Biochemist: The target is an integrative and conjugative element protein from Lactobacillales.

Target sequence: MQTFNYDDFKNEKGIVSFSEAEQIYSSLLNSSNQLDKEFQEEWTTFVLLCVEYASARGKWLTLSREEKLTSDESRTVTHNKVIYQLKILKGLASEQGNDVAWFEKFNDDRKRIGDFACYVAYIYALNAR

Starting nanobody: EVQLLESGGGEVQPGGSLRLSCAASGFRVNFSYLSWYRQAPGKQREWVSTIYPDGITLYAESVKGRFTISRDNAKNTLYLQMSSLRAEDTAVYYCAKHYFGFDPDDLSNVSWGQGTLVTVKP

Predicted starting complex, target first:
Amino acid sequence: MQTFNYDDFKNEKGIVSFSEAEQIYSSLLNSSNQLDKEFQEEWTTFVLLCVEYASARGKWLTLSREEKLTSDESRTVTHNKVIYQLKILKGLASEQGNDVAWFEKFNDDRKRIGDFACYVAYIYALNAR
Amino acid sequence: EVQLLESGGGEVQPGGSLRLSCAASGFRVNFSYLSWYRQAPGKQREWVSTIYPDGITLYAESVKGRFTISRDNAKNTLYLQMSSLRAEDTAVYYCAKHYFGFDPDDLSNVSWGQGTLVTVKP
């Protein structure tokens, strides 16, 4: 697995608040325990895509300005994959009659979804130890 | 368990039409990235077309305007409508479910069907 360093997101100079992400994650976990096997499999896929995005974003953040101009494709591709996978999860939950208020909290904001993906990758990394 | 079963292949004259079907089980086609690939004898597997979860469709340049990918959510089935067929379209056609989003060149994160043979007679 590519390295992921949560502390790069918490330091004073680049702090990304995970408080909203944590609330959404908790709400999603509480509702998802009742969802079927297909949802659980797509959730696993989502987690791994979040890890890929967080790794690509972390690598991209270490690049010089010139390198960023030529190396942004992987970050953007993985970001888009995360967004589409999140929509799959929302659709599966909705078809099973579950509350999707957690999805509405993103307000289709790419940055909020990206920050959430990094939070999910962080939780995954903690549990993999 | 994810399963994909292609059907509808056969022999056809140049300029003819065929519709391929891919019956899916273990997942819902309307929440999946689904593709058709084809493989001519002695050649590498070639991407043909993809349908995204939200219904967006993409086509390889060689088939654009002649082939149409679609799905029927009630039957949980993917289709490829082929028209204006040419000898170069002769191949085994595979349906595929992509994991981790769509990438036409990533063949390792894909569930494959068994394939159905399409032969366009010269």
């Amino acid at each position: 697995m590519q390295t992921f360093n949560y502390d790069d997101f918490k330091n004073e100079k680049g702090i990304v608040s995970f408080s909203e992400a944590e609330q959404i994650y908790s709400s999603l976990l509480n509702s998802s325990n009742q969802l079927d096997k297909e949802f659980q499999e797509e959730w696993t896929t989502f987690v791994l895509l979040c890890v890929e995005y967080a790794s690509a974003r972390g690598k991209w953040l270490t690049l010089s300005r010139e390198e960023k101009l030529t190396s942004d494709e992987s970050r953007t591709v993985t970001h888009n994959k995360v967004i589409y996978q999140l929509k799959i999860l929302k659709g599966l939950a909705s078809e099973q009659g579950n509350d999707v208020a957690w999805f509405e909290k993103f307000n289709d904001d790419r940055k909020r979804i990206g920050d959430f993906a990094c939070y999910v990758a962080y939780i995954y990394a903690l549990n993999a130890r | 368990e994810v399963q994909l079963l292609e059907s509808g292949g056969g022999e056809v004259q140049p300029g003819g039409s065929l519709r391929l079907s891919c019956a899916a089980s273990g997942f819902r086609v309307n929440f999946s990235y689904l593709s058709w690939y084809r493989q001519a004898p002695g050649k590498q597997r070639e991407w043909v077309s993809t349908i995204y979860p939200d219904g967006i469709t993409l086509y390889a340049e060689s088939v654009k305007g002649r082939f149409t990918i679609s799905r029927d959510n009630a039957k949980n089935t993917l289709y490829l409508q082929m028209s204006s067929l040419r000898a170069e379209d002769t191949a085994v056609y595979y349906c595929a479910k992509h994991y981790f989003g769509f990438d036409p060149d990533d063949l390792s994160n894909v569930s494959w069907g068994q394939g159905t043979l399409v032969t366009v007679k010269p």

Structural biologist: All structures here, and the binding effects judged from them, are computed rather than measured.

Biochemist: Numbering sequentially along each chain, the first swap is F31M in CDR1. The phenylalanine rests against the target's G91, L92 and E95. What happens?

Structural biologist: It is predicted to be deleterious. The nanobody cannot be placed reliably, so there are no new contacts to read. A flexible chain may cover this helical patch less well than a ring.

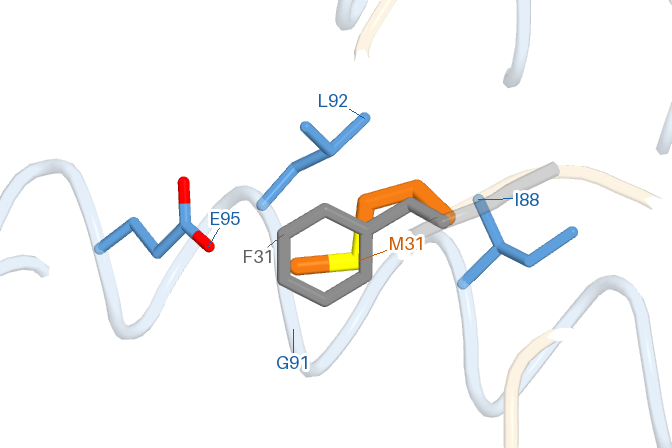
F31M near target G91, L92 and E95, with the old side chain gray, the new one orange and target residues blue. Throughout, dashed lines are the polar contacts of just the one model drawn; some don't hold up in repeat predictions, and the text doesn't count them.

Biochemist: What about F31A, trimming that ring back to a methyl group?

Structural biologist: That is also computed to be unfavorable, with an uncertain binding mode. Alanine probably cannot fill the space over target G91, which has no side chain.

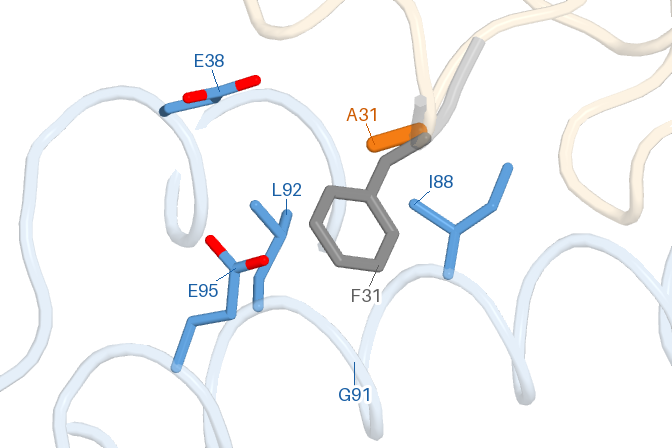
F31A overlaid on the earlier design's pose, near target G91, L92 and E95.

Biochemist: And F31K, putting a positive charge where the ring meets target E95?

Structural biologist: Lysine is predicted to impair binding, and no dependable complex emerges. Any attraction to the glutamate apparently fails to replace the ring's packing. The start remains our template, the best design so far.

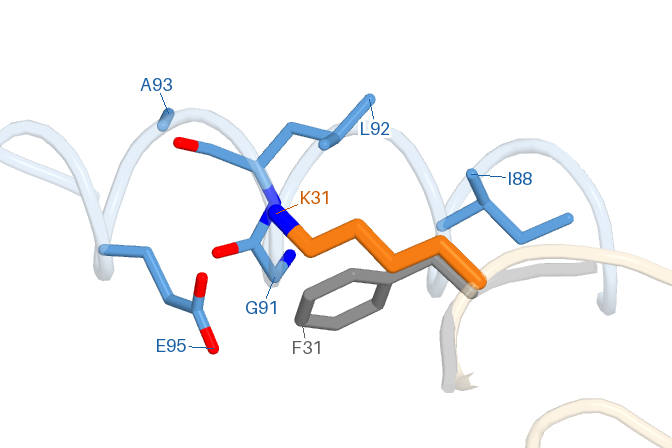
F31K overlaid on the earlier design's pose, near target G91, L92 and E95.

Biochemist: In CDR3, F100 lies against target T45, L48 and L49, and its backbone hydrogen-bonds to K81. How does F100M fare?

Structural biologist: It is predicted to be beneficial and enters the template. Methionine loses the T45 contact but keeps both leucines and the backbone bond. Its flexible, nonpolar chain may fit the leucines more comfortably.

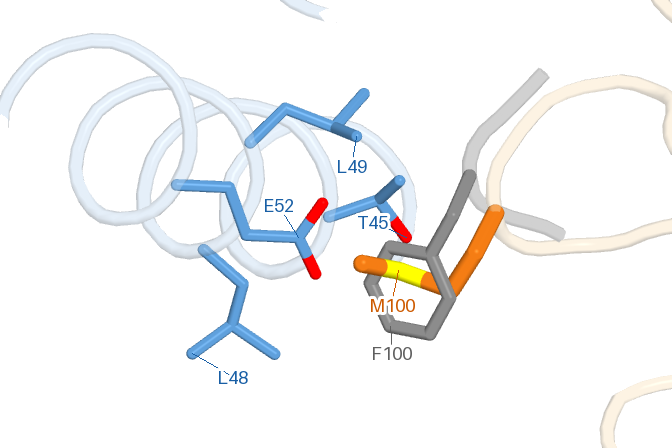
F100M beside target T45, L48, L49 and E52.

Biochemist: The next step is Y52L/I56T in CDR2. Y52 sits against target Y84, which I56 only grazes.

Structural biologist: The pair is computed to be strongly unfavorable, leaving the nanobody's position unresolved. Losing aromatic contact with Y84 could matter, but the two effects cannot be separated.

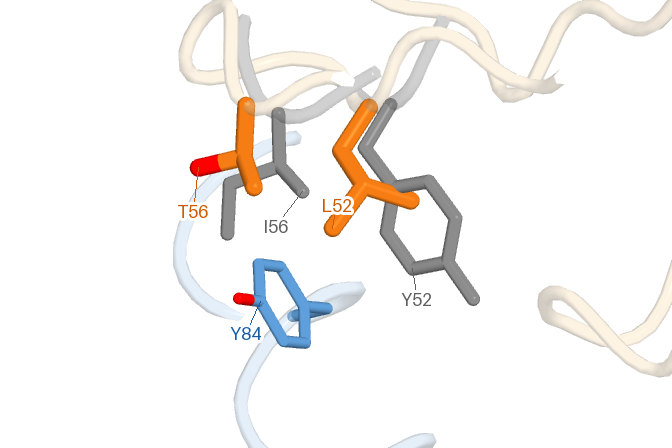
Y52L/I56T beside target Y84.

Biochemist: The binder's Y33, in CDR1, also leans on target Y84. What does Y33P do?

Structural biologist: It is predicted to impair binding severely, and yields no trustworthy arrangement. Proline removes the ring and constrains the backbone, either of which might unsettle the site.

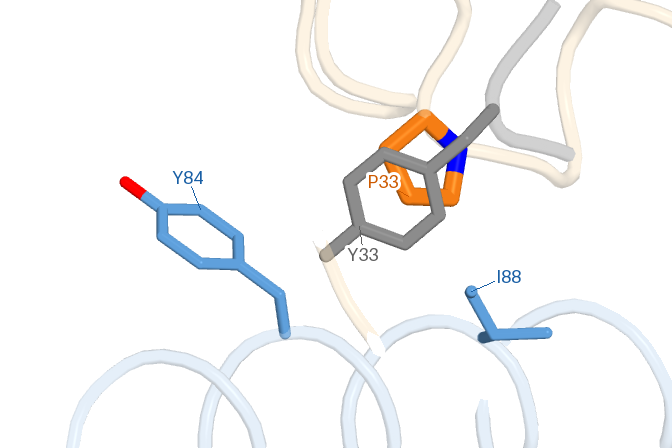
Y33P beside target Y84 and I88.

Biochemist: Suppose the contact with target Y84 stays aromatic, with Y33W?

Structural biologist: Tryptophan is predicted to be highly deleterious, again without a reliable complex. Its double ring may be too bulky for the space.

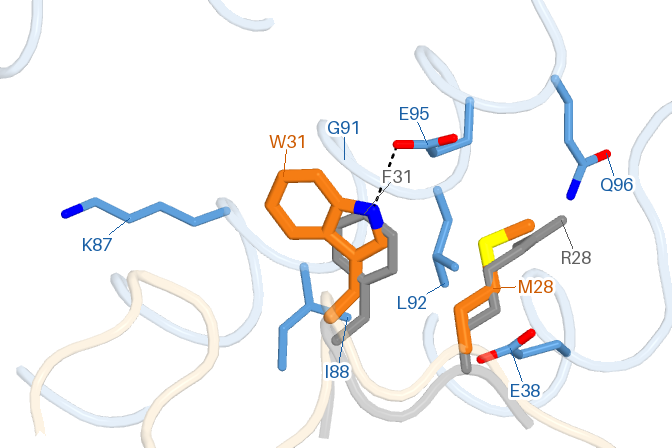
R28M/F31W beside target E38, G91, L92 and E95.

Biochemist: Before we leave Y33W, which step directly precedes it?

Structural biologist: That is R28M/F31W, which belongs between Y33P and Y33W and uses the same template. R28 forms salt bridges with target D36, E38 and E95, while F31 covers G91, L92 and E95. The pair is computed to be very unfavorable, with no clear placement. Lost charge, added bulk or both could be responsible. Neither it nor Y33W is kept.

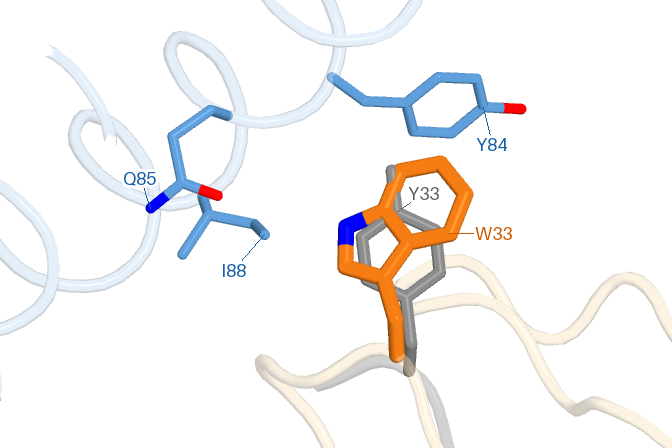
Y33W beside target Y84, Q85 and I88.

Biochemist: Then Y33K replaces the ring facing target Y84 with a long, charged chain. What is the result?

Structural biologist: Binding is predicted to be greatly impaired, and the geometry is uncertain. Lysine offers no flat face to Y84, and its charge may be costly to bury.

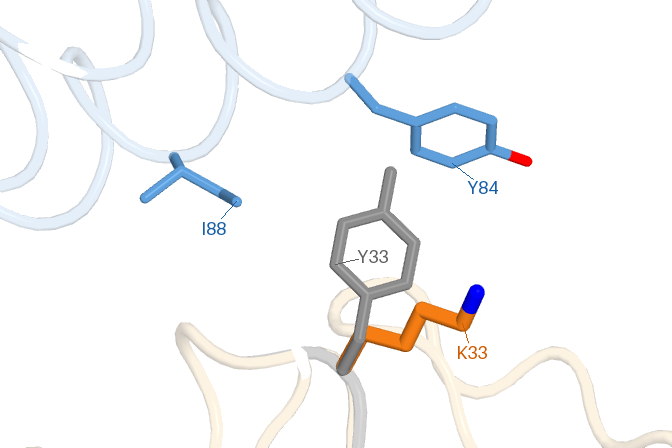
Y33K overlaid on the earlier design's pose, near target Y84 and I88.

Biochemist: And Y33F, removing only the hydroxyl from that ring?

Structural biologist: This is predicted to improve binding and joins the template. F33 contacts both Y84 and I88 on the target, although the binder's R28 loses its salt bridge to E95. The patch seems to prefer a nonpolar ring of this size.

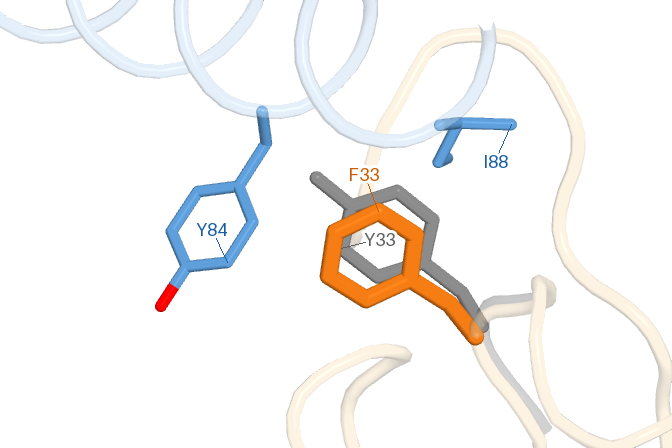
Y33F beside target Y84 and I88.

Biochemist: R28 still pairs with target D36 and E38, touches L92 and makes a backbone hydrogen bond with E38. What about R28Y?

Structural biologist: It is computed to be strongly unfavorable, with no credible placement. A neutral tyrosine cannot form those salt bridges, which likely help anchor CDR1.

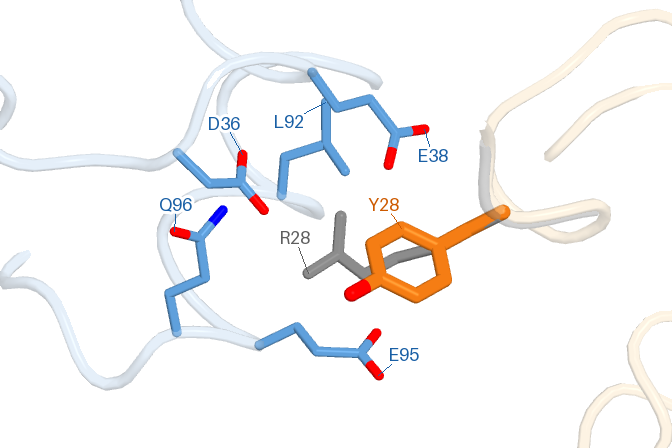
R28Y overlaid on the earlier design's pose, near target D36, E38 and L92.

Biochemist: T57I/Y99R changes one residue in CDR2 and one in CDR3, neither in steady contact with the target. Does it matter?

Structural biologist: Together they are predicted to be beneficial, so the template takes both. I57 still makes no consistent contact, and R99 only brushes target T45. The contacts do not explain the gain, and neither swap can be credited alone.

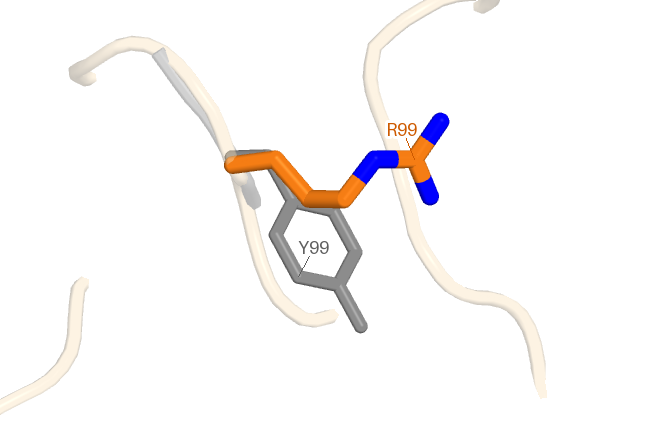
Y99R, with no target residue close enough to be drawn.

Biochemist: Back at F31, over target G91, L92 and E95, how does F31I do?

Structural biologist: It is predicted to be highly deleterious. I31 merely skims target E38, I88 and L92. The binder's R28 also loses its D36 salt bridge and backbone bond with E38, and F33 loses I88. The ring at 31 may therefore help seat its neighbors.

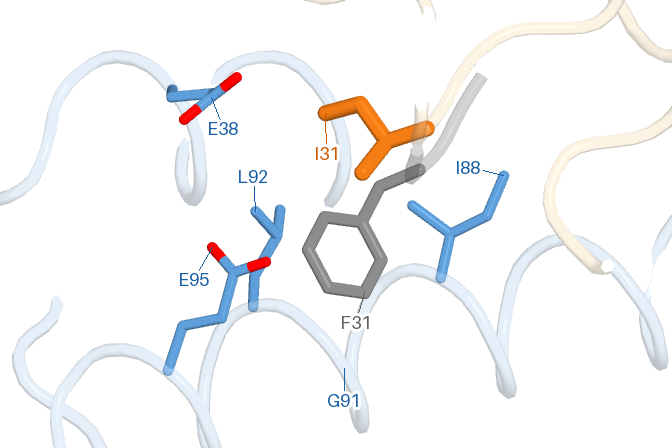
F31I among target E38, I88, G91, L92 and E95.

Biochemist: Next is N30R/Y52L. N30 in CDR1 has no stable partner, while Y52 rests on target Y84.

Structural biologist: This step is computed to be unfavorable, even though R30 gains a salt bridge to target E95 and L52 still contacts Y84. Both steps containing Y52L fare worse, suggesting that the tyrosine matters, but neither isolates it.

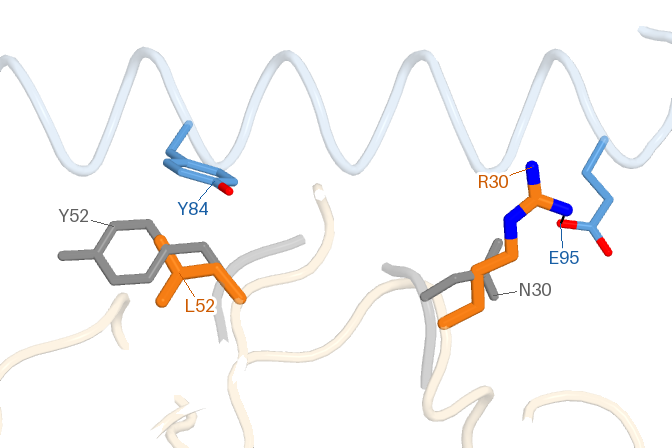
N30R/Y52L with target Y84 and E95.

Biochemist: What if F31Y adds a hydroxyl to the ring covering target G91, L92 and E95?

Structural biologist: It is predicted to be neutral, so the template keeps F31. Tyrosine preserves the packing and adds hydrogen bonds to E95 and the backbone of G91. Those may only repay the cost of taking the hydroxyl out of water.

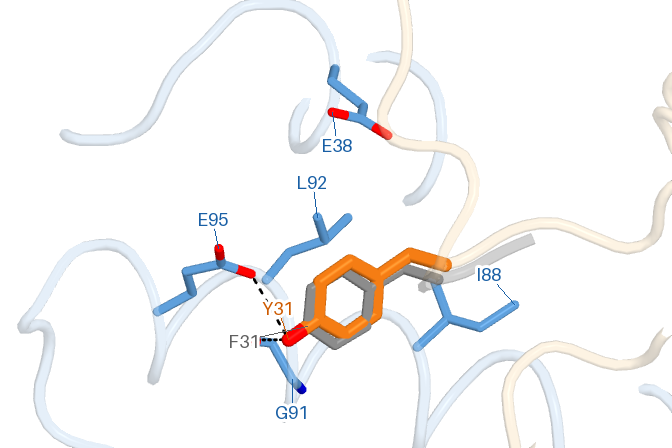
F31Y beside target G91, L92 and E95.

Biochemist: F27 in CDR1 lies against target E38. What does F27N do?

Structural biologist: It is predicted to impair binding sharply, leaving the complex poorly defined. A small polar side chain may give up both packing and support for the loop.

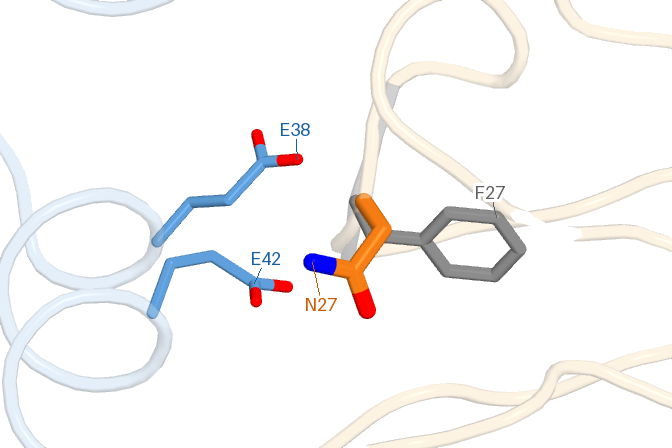
F27N overlaid on the earlier design's pose, near target E38 and E42.

Biochemist: And F27Y, at the same contact with target E38?

Structural biologist: The computed effect is neutral, and F27 stays. Tyrosine also rests on E38, suggesting that the ring is what counts.

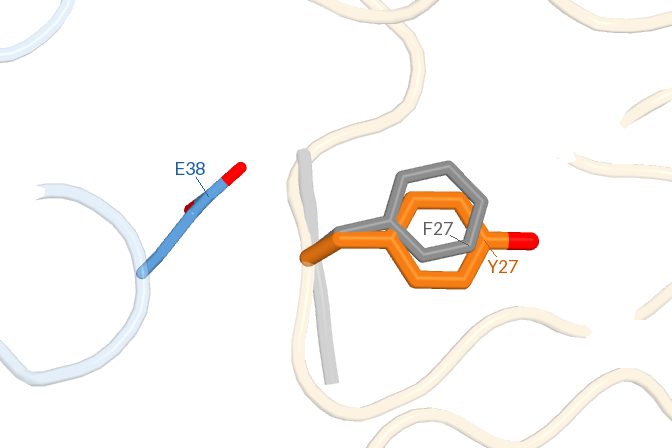
F27Y beside target E38.

Biochemist: How about P53A/F102S? P53 in CDR2 contacts target I88, and F102 in CDR3 just reaches K81.

Structural biologist: The combination is predicted to be strongly deleterious, with no dependable binding mode. Proline may hold CDR2 in shape and F102 may support CDR3, but their shares are unknown.

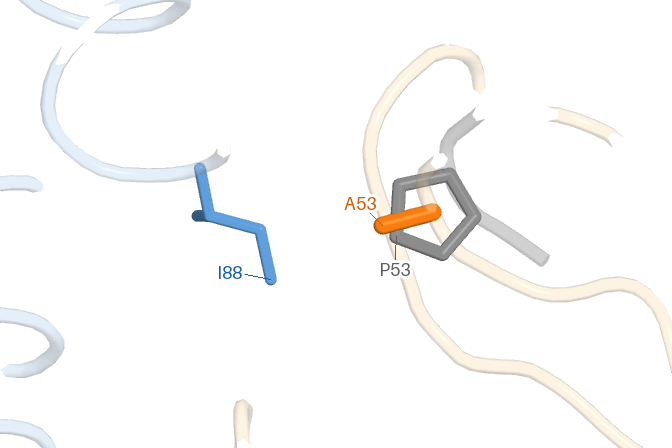
P53A overlaid on the earlier design's pose, near target I88.

Biochemist: Which design comes out best overall?

Structural biologist: The one carrying Y33F/T57I/Y99R/F100M. It is predicted to bind far better than the start, with moderate confidence in the modelled interface.

Its sequence: EVQLLESGGGEVQPGGSLRLSCAASGFRVNFSFLSWYRQAPGKQREWVSTIYPDGIILYAESVKGRFTISRDNAKNTLYLQMSSLRAEDTAVYYCAKHRMGFDPDDLSNVSWGQGTLVTVKP

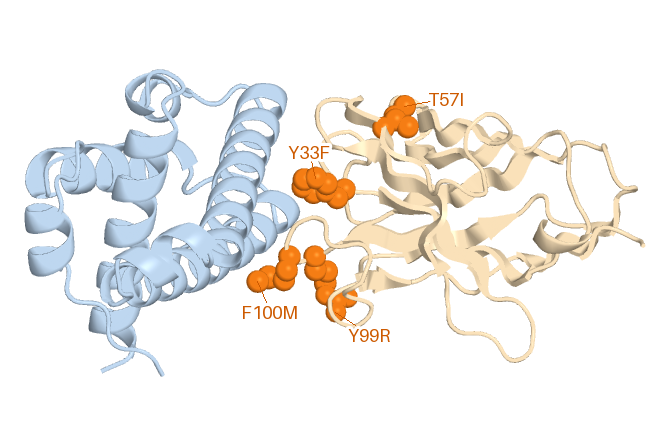
The whole final complex, with the target pale blue, the binder pale orange and side chains that differ from the start as orange spheres.

Biochemist: So what does this target want from a binder?

Structural biologist: The predictions favor close packing on its helices, supported by positive charges facing its acidic residues. In CDR1, that means arginine at 28 for target D36 and E38, phenylalanine or tyrosine at 27 against E38 and at 31 over G91, L92 and E95, and phenylalanine at 33 against Y84 and I88.

In CDR2, Y52 and D54 meet target Y84, the aspartate through a hydrogen bond, and P53 meets I88. In CDR3, methionine is preferred to phenylalanine at 100, where it finally contacts target L49 and bonds to K81 through its backbone. The binder's K97 and E1 form modelled salt bridges with target E42 and K37, respectively, though no swap tests them or D54.

The predictions argue against removing the rings at 27, 31 or 33, enlarging 33 to tryptophan, or giving up the arginine at 28. An extra hydrogen bond or salt bridge does not necessarily improve predicted binding.